# Shaping a Nanobody Against a DUF2007 Protein

A negatively charged glutamate sits in a loop at the edge of a largely hydrophobic helical surface. This site belongs to our target, a DUF2007 domain-containing protein from an Armatimonadota bacterium, and the binder is a nanobody (VHH). Every structure and every effect on binding described here comes from computation rather than experiment.

Target sequence: MEEDVCGQGENLVVVFRAPDEFTANIVRGLLVGEDIPVVIESRQVAMYDGALTMGEGFWGNLVVPEQYAAAAKEIIRVYQEKQPIEPDD

Starting nanobody: DVQLVESGGGVVQPGGSLRLSCVASGYTFFYLNFGWYRQAPGKEREKVAHITFIDRTDYADSAKGRFTISRDESKNTVYLQMNSLRPEDTAAYYCRAGLNYMGLDYWGQGTLVTVSS

Predicted structure:
């Protein structure tokens, strides 16, 4: 049985661009704790693309089905609001 | 290093109320989820209530309608308000904190609740 055949099984939305694995796992844990299915699209930067794309603060994307995107974004917004953003404490 | 310290347990008569507190100290990750568990002598430990990072709550069937979990982020404290207590609520109550995918799983030492005449 193909879930995609019924229409919108393919609507995955990026809700968070994680700067590193640590942050990706925190946010994934928060979403899973709210019963939101989430997948990390780790953009394994080609090991060898020659440019250090890590500099964009991008380790991977967290994606959810579109029907969960609003809830996921709210959770992420609360996480970011509470996070101390002063860089050097 | 996070430490969880429960308080508020004691002896109470049936029909009474208690409020348990769980204070998180040390380096506390503001994004942890919290729960209350209990274990009566000779029984398996069971979840009583759970509160997520965004204050979404879940309760065991035995607690619904009588217990309320809440948190006060400014004090790093999670509460369990227990009303209409009954003898079968007698147990050691434990606070748990953690977050999936981060390997974080912390337990307190517990606080005793005895409901008896």
């Amino acid at each position: 049985m193909e879930e995609d055949v019924c229409g919108q099984g393919e609507n995955l939305v990026v809700v968070f661009r994680a700067p590193d694995e640590f942050t990706a796992n925190i946010v994934r844990g928060l979403l899973v704790g709210e019963d939101i299915p989430v997948v990390i699209e780790s953009r394994q930067v080609a090991m060898y693309d020659g440019a250090l794309t890590m500099g964009e603060g991008f380790w991977g994307n967290l994606v959810v089905p579109e029907q969960y995107a609003a809830a996921a974004k709210e959770i992420i917004r609360v996480y970011q609001e509470k996070q101390p953003i002063e860089p050097d404490d | 290093d996070v430490q969880l310290v429960e308080s508020g347990g004691g002896v109470v008569q049936p029909g009474g109320s208690l409020r348990l507190s769980c204070v998180a100290s040390g380096y506390t990750f503001f994004y942890l989820n919290f729960g209350w568990y209990r274990q009566a002598p000779g029984k398996e430990r069971e979840k009583v209530a759970h509160i997520t990072f965004i204050d979404r709550t879940d309760y065991a069937d035995s607690a619904k309608g009588r217990f309320t979990i809440s948190r006060d982020e400014s004090k790093n404290t999670v509460y369990l308000q227990m009303n209409s207590l009954r003898p079968e609520d007698t147990a050691a109550y434990y606070c748990r904190a953690g977050l999936n995918y981060m390997g974080l799983d912390y337990w307190g030492q517990g606080t005793l609740v005895t409901v008896s005449s």

Residues are numbered sequentially along each chain, not by an antibody scheme. Edited residues always belong to the nanobody, whose binding loops are CDR1, CDR2 and CDR3. Each step starts from the reference, the best design so far, and is compared with it. Edits carry forward only when a variant becomes the new reference.

## Step 1

Q: Asn33 grazes target Gly33, Arg56 forms salt bridges with target Glu34 and Asp35, and Tyr101 rests against target Arg28 and Val32. What follows from Asn33 to Ser, Arg56 to Asn and Tyr101 to Ile?

A: Predicted affinity decreases, and the variant has no reliable placement. Neutral Asn cannot replace the salt bridges, a plausible cost, although the other edits may contribute.

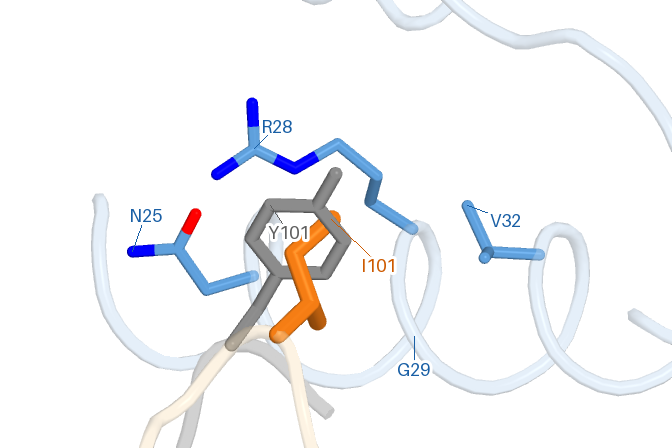
Tyr101 to Ile near target Arg28 and Val32, with the old side chain gray, the new one orange and target residues blue. The close-ups each come from a single predicted structure, whose polar contacts are dashed; the text follows the consensus of the predictions, so the two can differ.

## Step 2

Q: Leu99 in CDR3 lies against target Ile26, Gly29 and Leu30, while Asn33 just reaches target Gly33. How do Asn33 to Gln and Leu99 to His fare?

A: The pair is predicted to boost binding, and this variant becomes the reference. His99 stays against target Ile26 and Gly29 and hydrogen-bonds to the Ile26 backbone, while Gln33 makes only glancing contact. Binder Phe53 and Ile54 gain backbone hydrogen bonds to target Glu34, though Ile54 leaves target Val78. Histidine may suit this spot by combining a flat ring with a polar anchor, but its effect is not isolated.

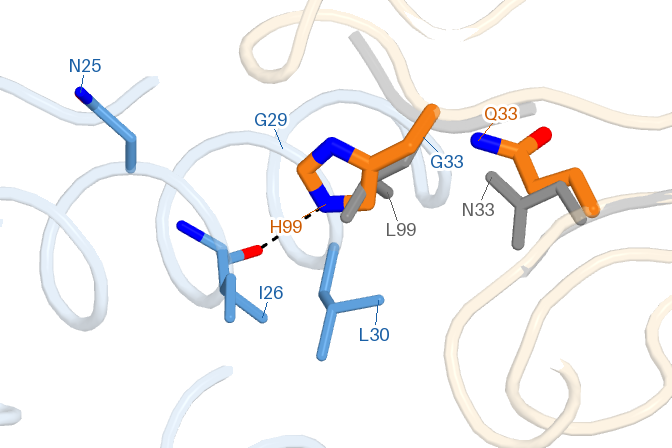
Leu99 to His and Asn33 to Gln, with target Ile26, Gly29, Leu30 and Gly33.

## Step 3

Q: Phe30 in CDR1 touches target Lys82 and Gln83, and Arg56 in CDR2 pairs with the target's acidic loop. What do Phe30 to Tyr and Arg56 to His do?

A: They are expected to hurt. Tyr30 adds contact with target Tyr79 and Pro84, and His56 hydrogen-bonds to target Glu34. However, the salt bridges disappear, as do the backbone bonds from binder Phe53 and Ile54. Shorter, mostly neutral histidine probably serves the acidic loop less well.

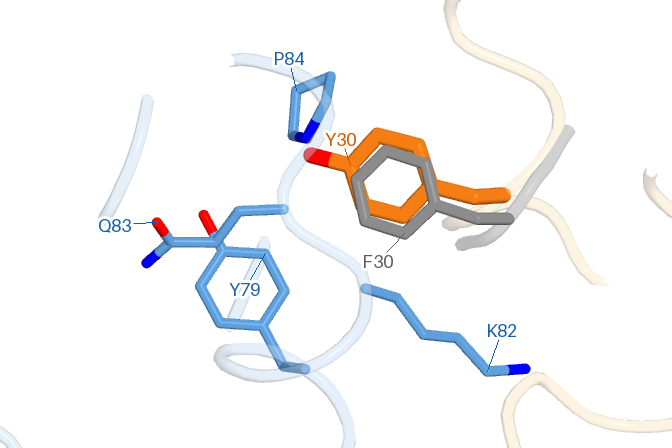
Phe30 to Tyr beside target Tyr79, Lys82, Gln83 and Pro84.

## Step 4

Q: Phe53 in CDR2 nestles among target Leu30, Ile75, Val78, Tyr79 and Lys82. Tyr101 covers target Asn25, Arg28, Gly29 and Val32. What about Phe53 to Tyr with Tyr101 to Thr?

A: Predicted affinity decreases sharply, and no trustworthy pose emerges. Burying a hydroxyl in a mostly nonpolar pocket may be costly, though the Thr101 edit could share the blame.

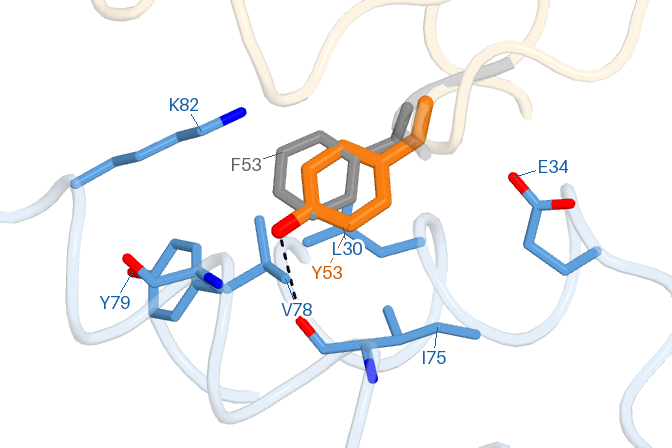
Phe53 to Tyr among target Leu30, Ile75, Val78 and Tyr79.

## Step 5

Q: Phe30 meets target Lys82 and Gln83, Ile54 meets target Glu34 and Ile75, and Tyr101 lies along the target helix bearing Arg28. What comes of Phe30 to Ile, Ile54 to Met and Tyr101 to Gly?

A: The variant outperforms in silico, and all three edits enter the reference. Met54 keeps its predecessor's contacts and also reaches target Val78. Ile30 retains target Lys82, while Gly101 only skims the helix. Flexible methionine may fill the hydrophobic surface better, and glycine may let CDR3 relax, but the credit cannot be divided.

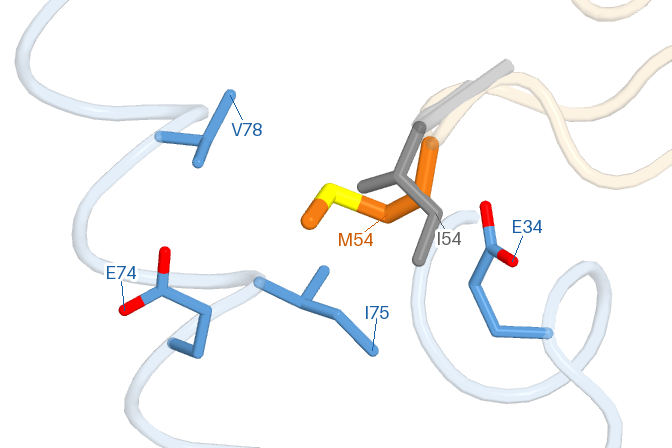
Ile54 to Met near target Glu34, Glu74, Ile75 and Val78.

## Step 6

Q: Thr52 hydrogen-bonds to target Glu34, Phe53 fills the pocket between the target's helices, and Met54 touches target Glu34, Ile75 and Val78. What happens with Thr52 to Lys, Phe53 to His and Met54 to Leu?

A: The combination is predicted to be strongly deleterious, and its binding geometry is uncertain. Lysine may be too long to reproduce threonine's bond, and histidine too polar for the pocket.

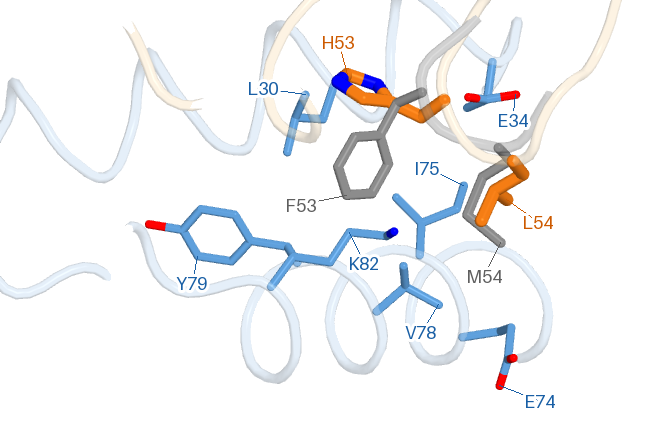
Phe53 to His and Met54 to Leu, laid onto the earlier design's pose, with target Glu34, Ile75 and Val78.

## Step 7

Q: Phe53 occupies the pocket, while Arg56 engages target Asp35 and both the side chain and backbone of target Glu34. Where do Phe53 to Tyr and Arg56 to Tyr lead?

A: They are predicted to diminish binding greatly. With no dependable structure, we can only infer that added polarity in the pocket, lost charge beside the acidic loop, or both are responsible.

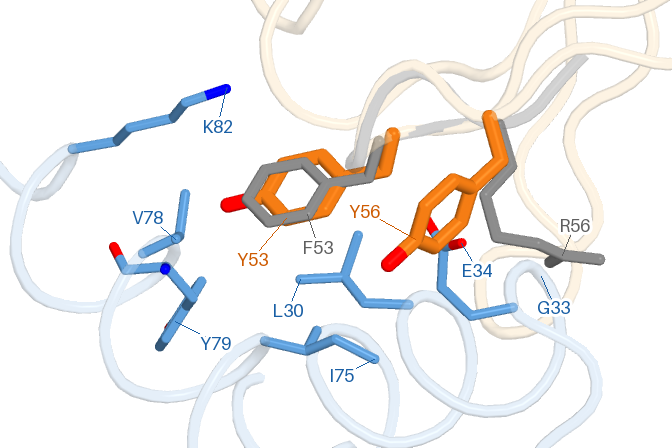
Phe53 to Tyr and Arg56 to Tyr, with target Leu30, Glu34, Ile75 and Tyr79.

## Step 8

Q: Tyr31 leans on target Ile26, Tyr79 and Pro84, Thr52 bonds to target Glu34, and Gly101 brushes target Asn25, Arg28 and Gly29. How do Tyr31 to Lys, Thr52 to Ile and Gly101 to Pro compare?

A: The variant underperforms badly in silico and cannot be placed with confidence. Each edit has a possible cost: lysine brings charge to a nonpolar patch, isoleucine lacks threonine's hydroxyl, and proline constrains the loop.

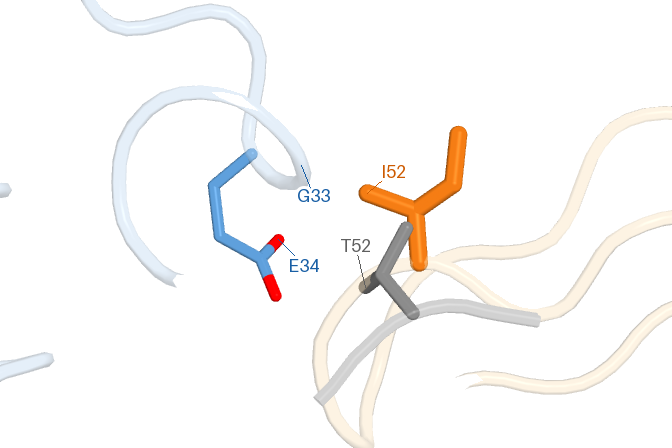
Thr52 to Ile, overlaid on the earlier design's pose, beside target Gly33 and Glu34.

## Step 9

Q: Tyr27 contacts target Pro84 and Glu86, Tyr31 contacts target Ile26, Tyr79 and Pro84, and Arg56 holds the acidic loop. What results from Tyr27 to Gly, Tyr31 to Gln and Arg56 to Tyr?

A: Predicted affinity decreases steeply, leaving the pose unresolved. Removing two CDR1 rings along with the CDR2 charge probably weakens both sides of the interface.

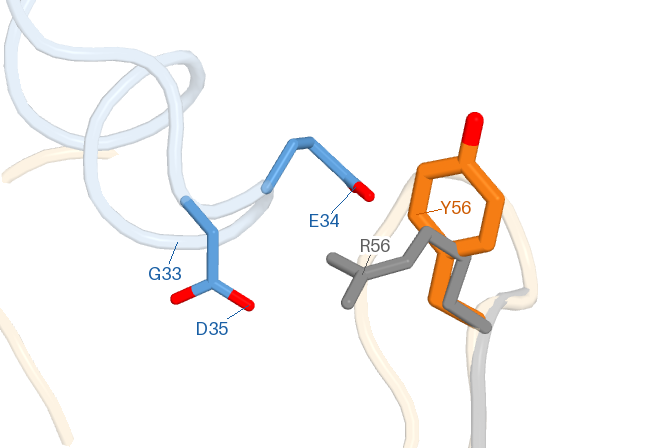
Arg56 to Tyr, set onto the earlier design's pose, with target Gly33, Glu34 and Asp35.

## Step 10

Q: Tyr31 touches target Ile26, Tyr79 and Pro84, His99 bonds to the backbone of target Ile26, and Gly101 hardly meets the target. What about Tyr31 to Ile, His99 to Tyr and Gly101 to Tyr?

A: This set is predicted to be deleterious. Tyr101 settles against target Asn25, Arg28 and Gly29, but neither Ile31 nor Tyr99 makes lasting contact, and binder Met102 loses target Ile26. Losing the histidine anchor may outweigh the added surface.

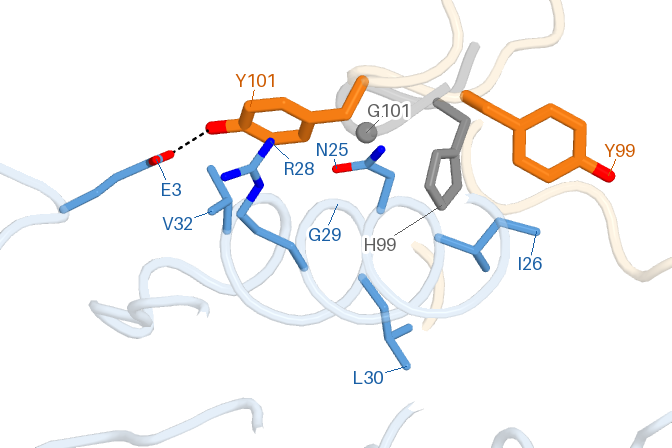
Gly101 to Tyr and His99 to Tyr, with target Asn25, Ile26, Arg28 and Gly29.

## Step 11

Q: Tyr31 and the pocket residue Phe53 both press against target Tyr79. What is the effect of Tyr31 to Arg with Phe53 to Leu?

A: The pair is expected to hurt considerably, and no convincing complex is modelled. Leucine is hydrophobic but may underfill the pocket, while arginine may be poorly suited to its nonpolar neighbors.

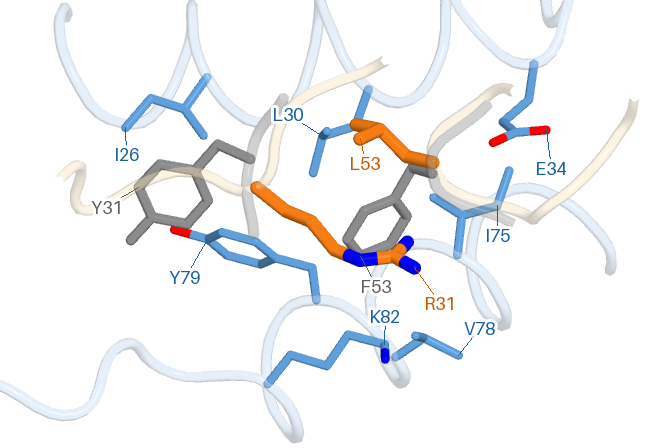
Phe53 to Leu and Tyr31 to Arg, laid onto the earlier design's pose, with target Ile26, Leu30 and Tyr79.

## Step 12

Q: Ile30 touches target Lys82, which also lines the pocket around Phe53. How does the design respond to Ile30 to Ala and Phe53 to Tyr?

A: Predicted affinity decreases. Ala30 still touches target Lys82, and Tyr53 keeps the pocket contacts while adding a hydrogen bond to the backbone of target Tyr79. Binder Arg71 now sits near the like-charged target Lys82. The contacts do not clearly explain the loss; perhaps the new bond fails to repay stripping water from the hydroxyl.

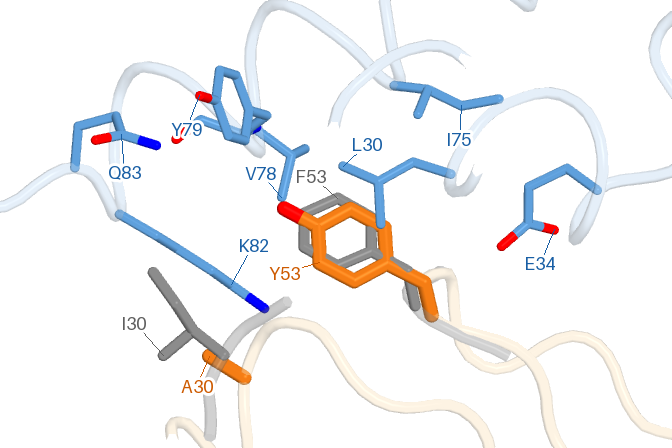
Phe53 to Tyr and Ile30 to Ala, with target Val78, Tyr79, Lys82 and Gln83.

## Step 13

Q: Tyr27 rests on target Pro84 and Glu86, and Gly101 skims target Asn25, Arg28 and Gly29. What do Tyr27 to Asn and Gly101 to Arg bring?

A: The variant underperforms in silico. Asn27 has no stable partner and Arg101 merely grazes target Asn25, although binder Gln33 settles against target Gly33. The lost aromatic contact seems to go uncompensated.

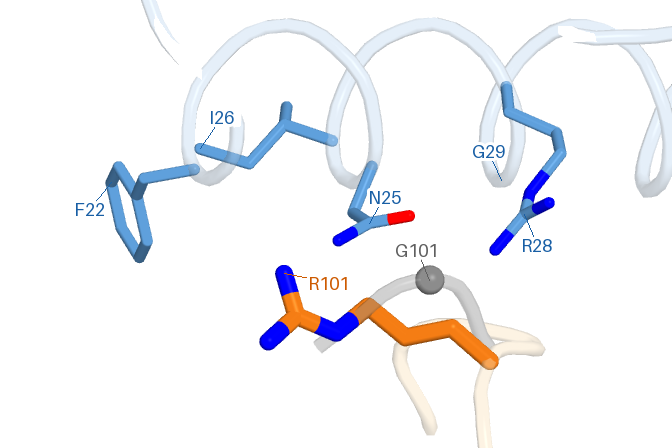
Gly101 to Arg near target Phe22, Asn25, Arg28 and Gly29.

## Step 14

Q: With Phe53 in the pocket and Gly101 lightly touching the helix around target Arg28, what follows from Phe53 to Tyr and Gly101 to Ala?

A: These small edits are predicted to diminish binding markedly. Tyr53 again bonds to the backbone of target Tyr79, binder Arg71 again approaches target Lys82, and Ala101 contacts target Arg28. The contacts leave the size of the drop unexplained, though hydroxyl burial and reduced loop freedom are candidates.

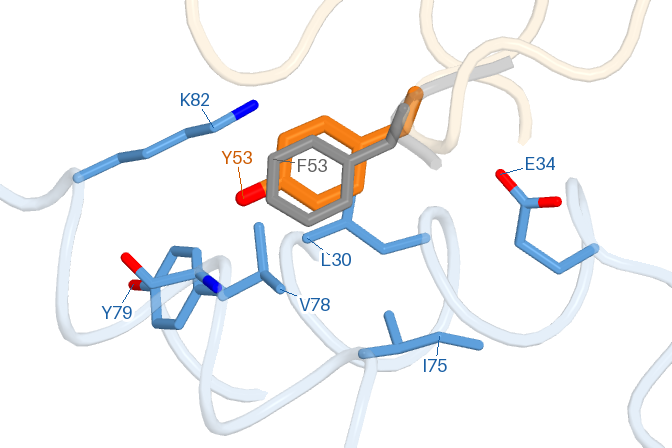
Phe53 to Tyr with target Leu30, Ile75, Tyr79 and Lys82.

## Step 15

Q: Tyr31 in CDR1 contacts target Ile26, Tyr79 and Pro84, whereas Asp58 in CDR2 has no consistent target partner. What happens with Tyr31 to Ile and Asp58 to Thr?

A: Predicted affinity increases, and both edits join the reference. Ile31 touches only target Tyr79 and Thr58 makes no lasting contact, so the contacts do not explain the gain. Removing a negative charge from the loop that faces target Glu34 and Asp35 might help. Ile31 also appears in step 10, which suggests that the loss there depends on the CDR3 edits.

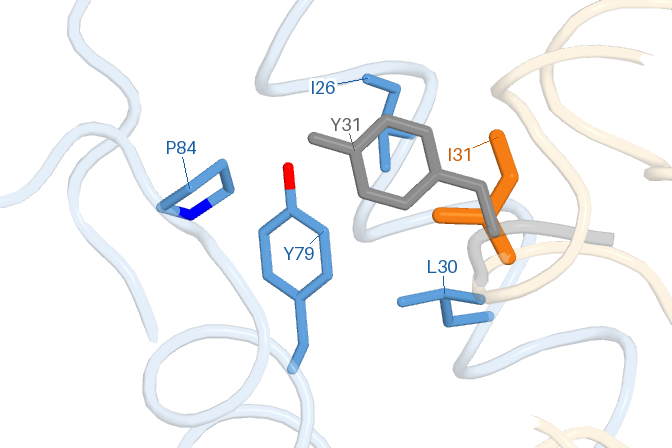
Tyr31 to Ile near target Ile26, Leu30, Tyr79 and Pro84.

## Step 16

Q: Gln33 brushes target Gly33, Met54 lies across target Glu34, Ile75 and Val78, and Arg56 pairs with the acidic loop. What about Gln33 to Tyr, Met54 to Lys and Arg56 to Ile?

A: The trio is predicted to be highly deleterious, with no credible pose. The chemistry looks reversed: a charge now faces hydrophobic residues, and a hydrophobic side chain faces the acids.

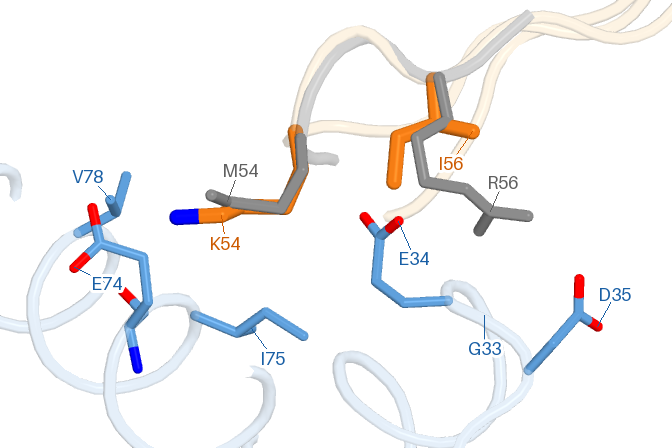
Met54 to Lys and Arg56 to Ile, overlaid on the earlier design's pose, with target Glu34, Asp35, Ile75 and Val78.

## Step 17

Q: In CDR3, Asn100 touches target Val32, and Met102 spans target Phe22, Asn25 and Ile26. How do Asn100 to Tyr and Met102 to Phe perform?

A: They are expected to hurt. Tyr100 finds no steady partner, and Phe102 keeps target Phe22 and Asn25 but loses Ile26. Rigid rings may follow this helix less closely than the slimmer side chains do.

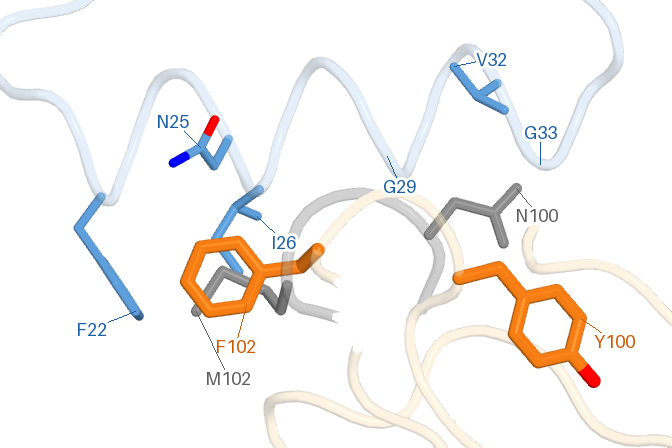
Met102 to Phe and Asn100 to Tyr, with target Phe22, Asn25, Ile26 and Val32.

## Step 18

Q: Phe53 fills the pocket, Asn100 meets target Val32, and Gly101 grazes target Asn25 and Gly29. What comes of Phe53 to Val, Asn100 to Asp and Gly101 to Ser?

A: Predicted affinity decreases greatly, and the arrangement of the complex is unclear. Valine is probably too short for the pocket, although the CDR3 edits may add to the loss.

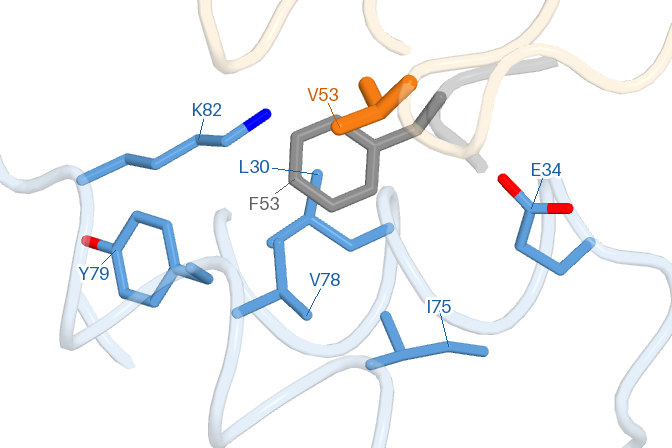
Phe53 to Val among target Leu30, Ile75, Val78 and Tyr79.

## What this target wants

The best design is the reference from step 15. It carries Phe30 to Ile, Tyr31 to Ile, Asn33 to Gln, Ile54 to Met, Asp58 to Thr, Leu99 to His and Tyr101 to Gly. It far outperforms the start in silico, and its interface is predicted with moderate confidence.

Final sequence: DVQLVESGGGVVQPGGSLRLSCVASGYTFIILQFGWYRQAPGKEREKVAHITFMDRTTYADSAKGRFTISRDESKNTVYLQMNSLRPEDTAAYYCRAGHNGMGLDYWGQGTLVTVSS

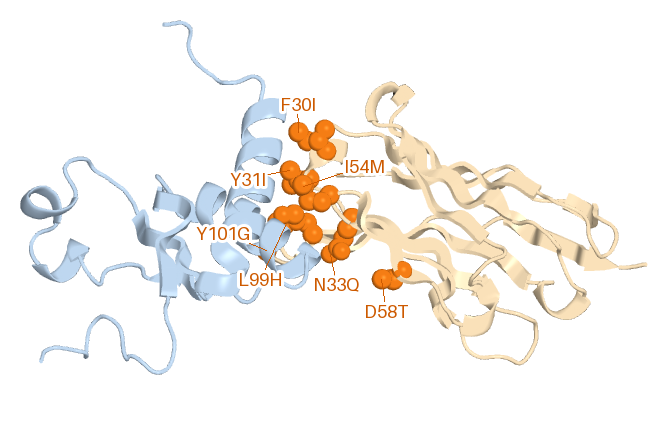
The whole final complex, with the target pale blue, the binder pale orange and side chains that differ from the start as orange spheres.

Because every step combines edits, preferences at single positions remain inferences. The predictions favor a hydrophobic center in CDR2, with Phe53 among target Leu30, Ile75, Val78, Tyr79 and Lys82, and flexible Met54 alongside. Every variant that replaces Phe53 with Tyr, His, Leu or Val underperforms in silico.

Around target Glu34, they favor polar partners: the small hydroxyl-bearing Thr52, the backbone of binder residues 53 and 54, and positively charged Arg56, which also reaches target Asp35. Across the site, binder framework residue Glu73 forms a salt bridge with target Lys82.

In CDR3, the favored combination has His99 bonded to the backbone of target Ile26, modest Asn100 against target Val32, minimal Gly101, and pliable Met102 over target Phe22, Asn25 and Ile26. In CDR1, aliphatic Ile30 and Ile31 suffice against target Lys82 and Tyr79, respectively.

The predictions argue against polar or charged groups in the hydrophobic center, against removing the positive charge at binder position 56, and against loading CDR3 with bulky aromatic rings. On this target, a side chain that touches more surface does not necessarily raise predicted affinity.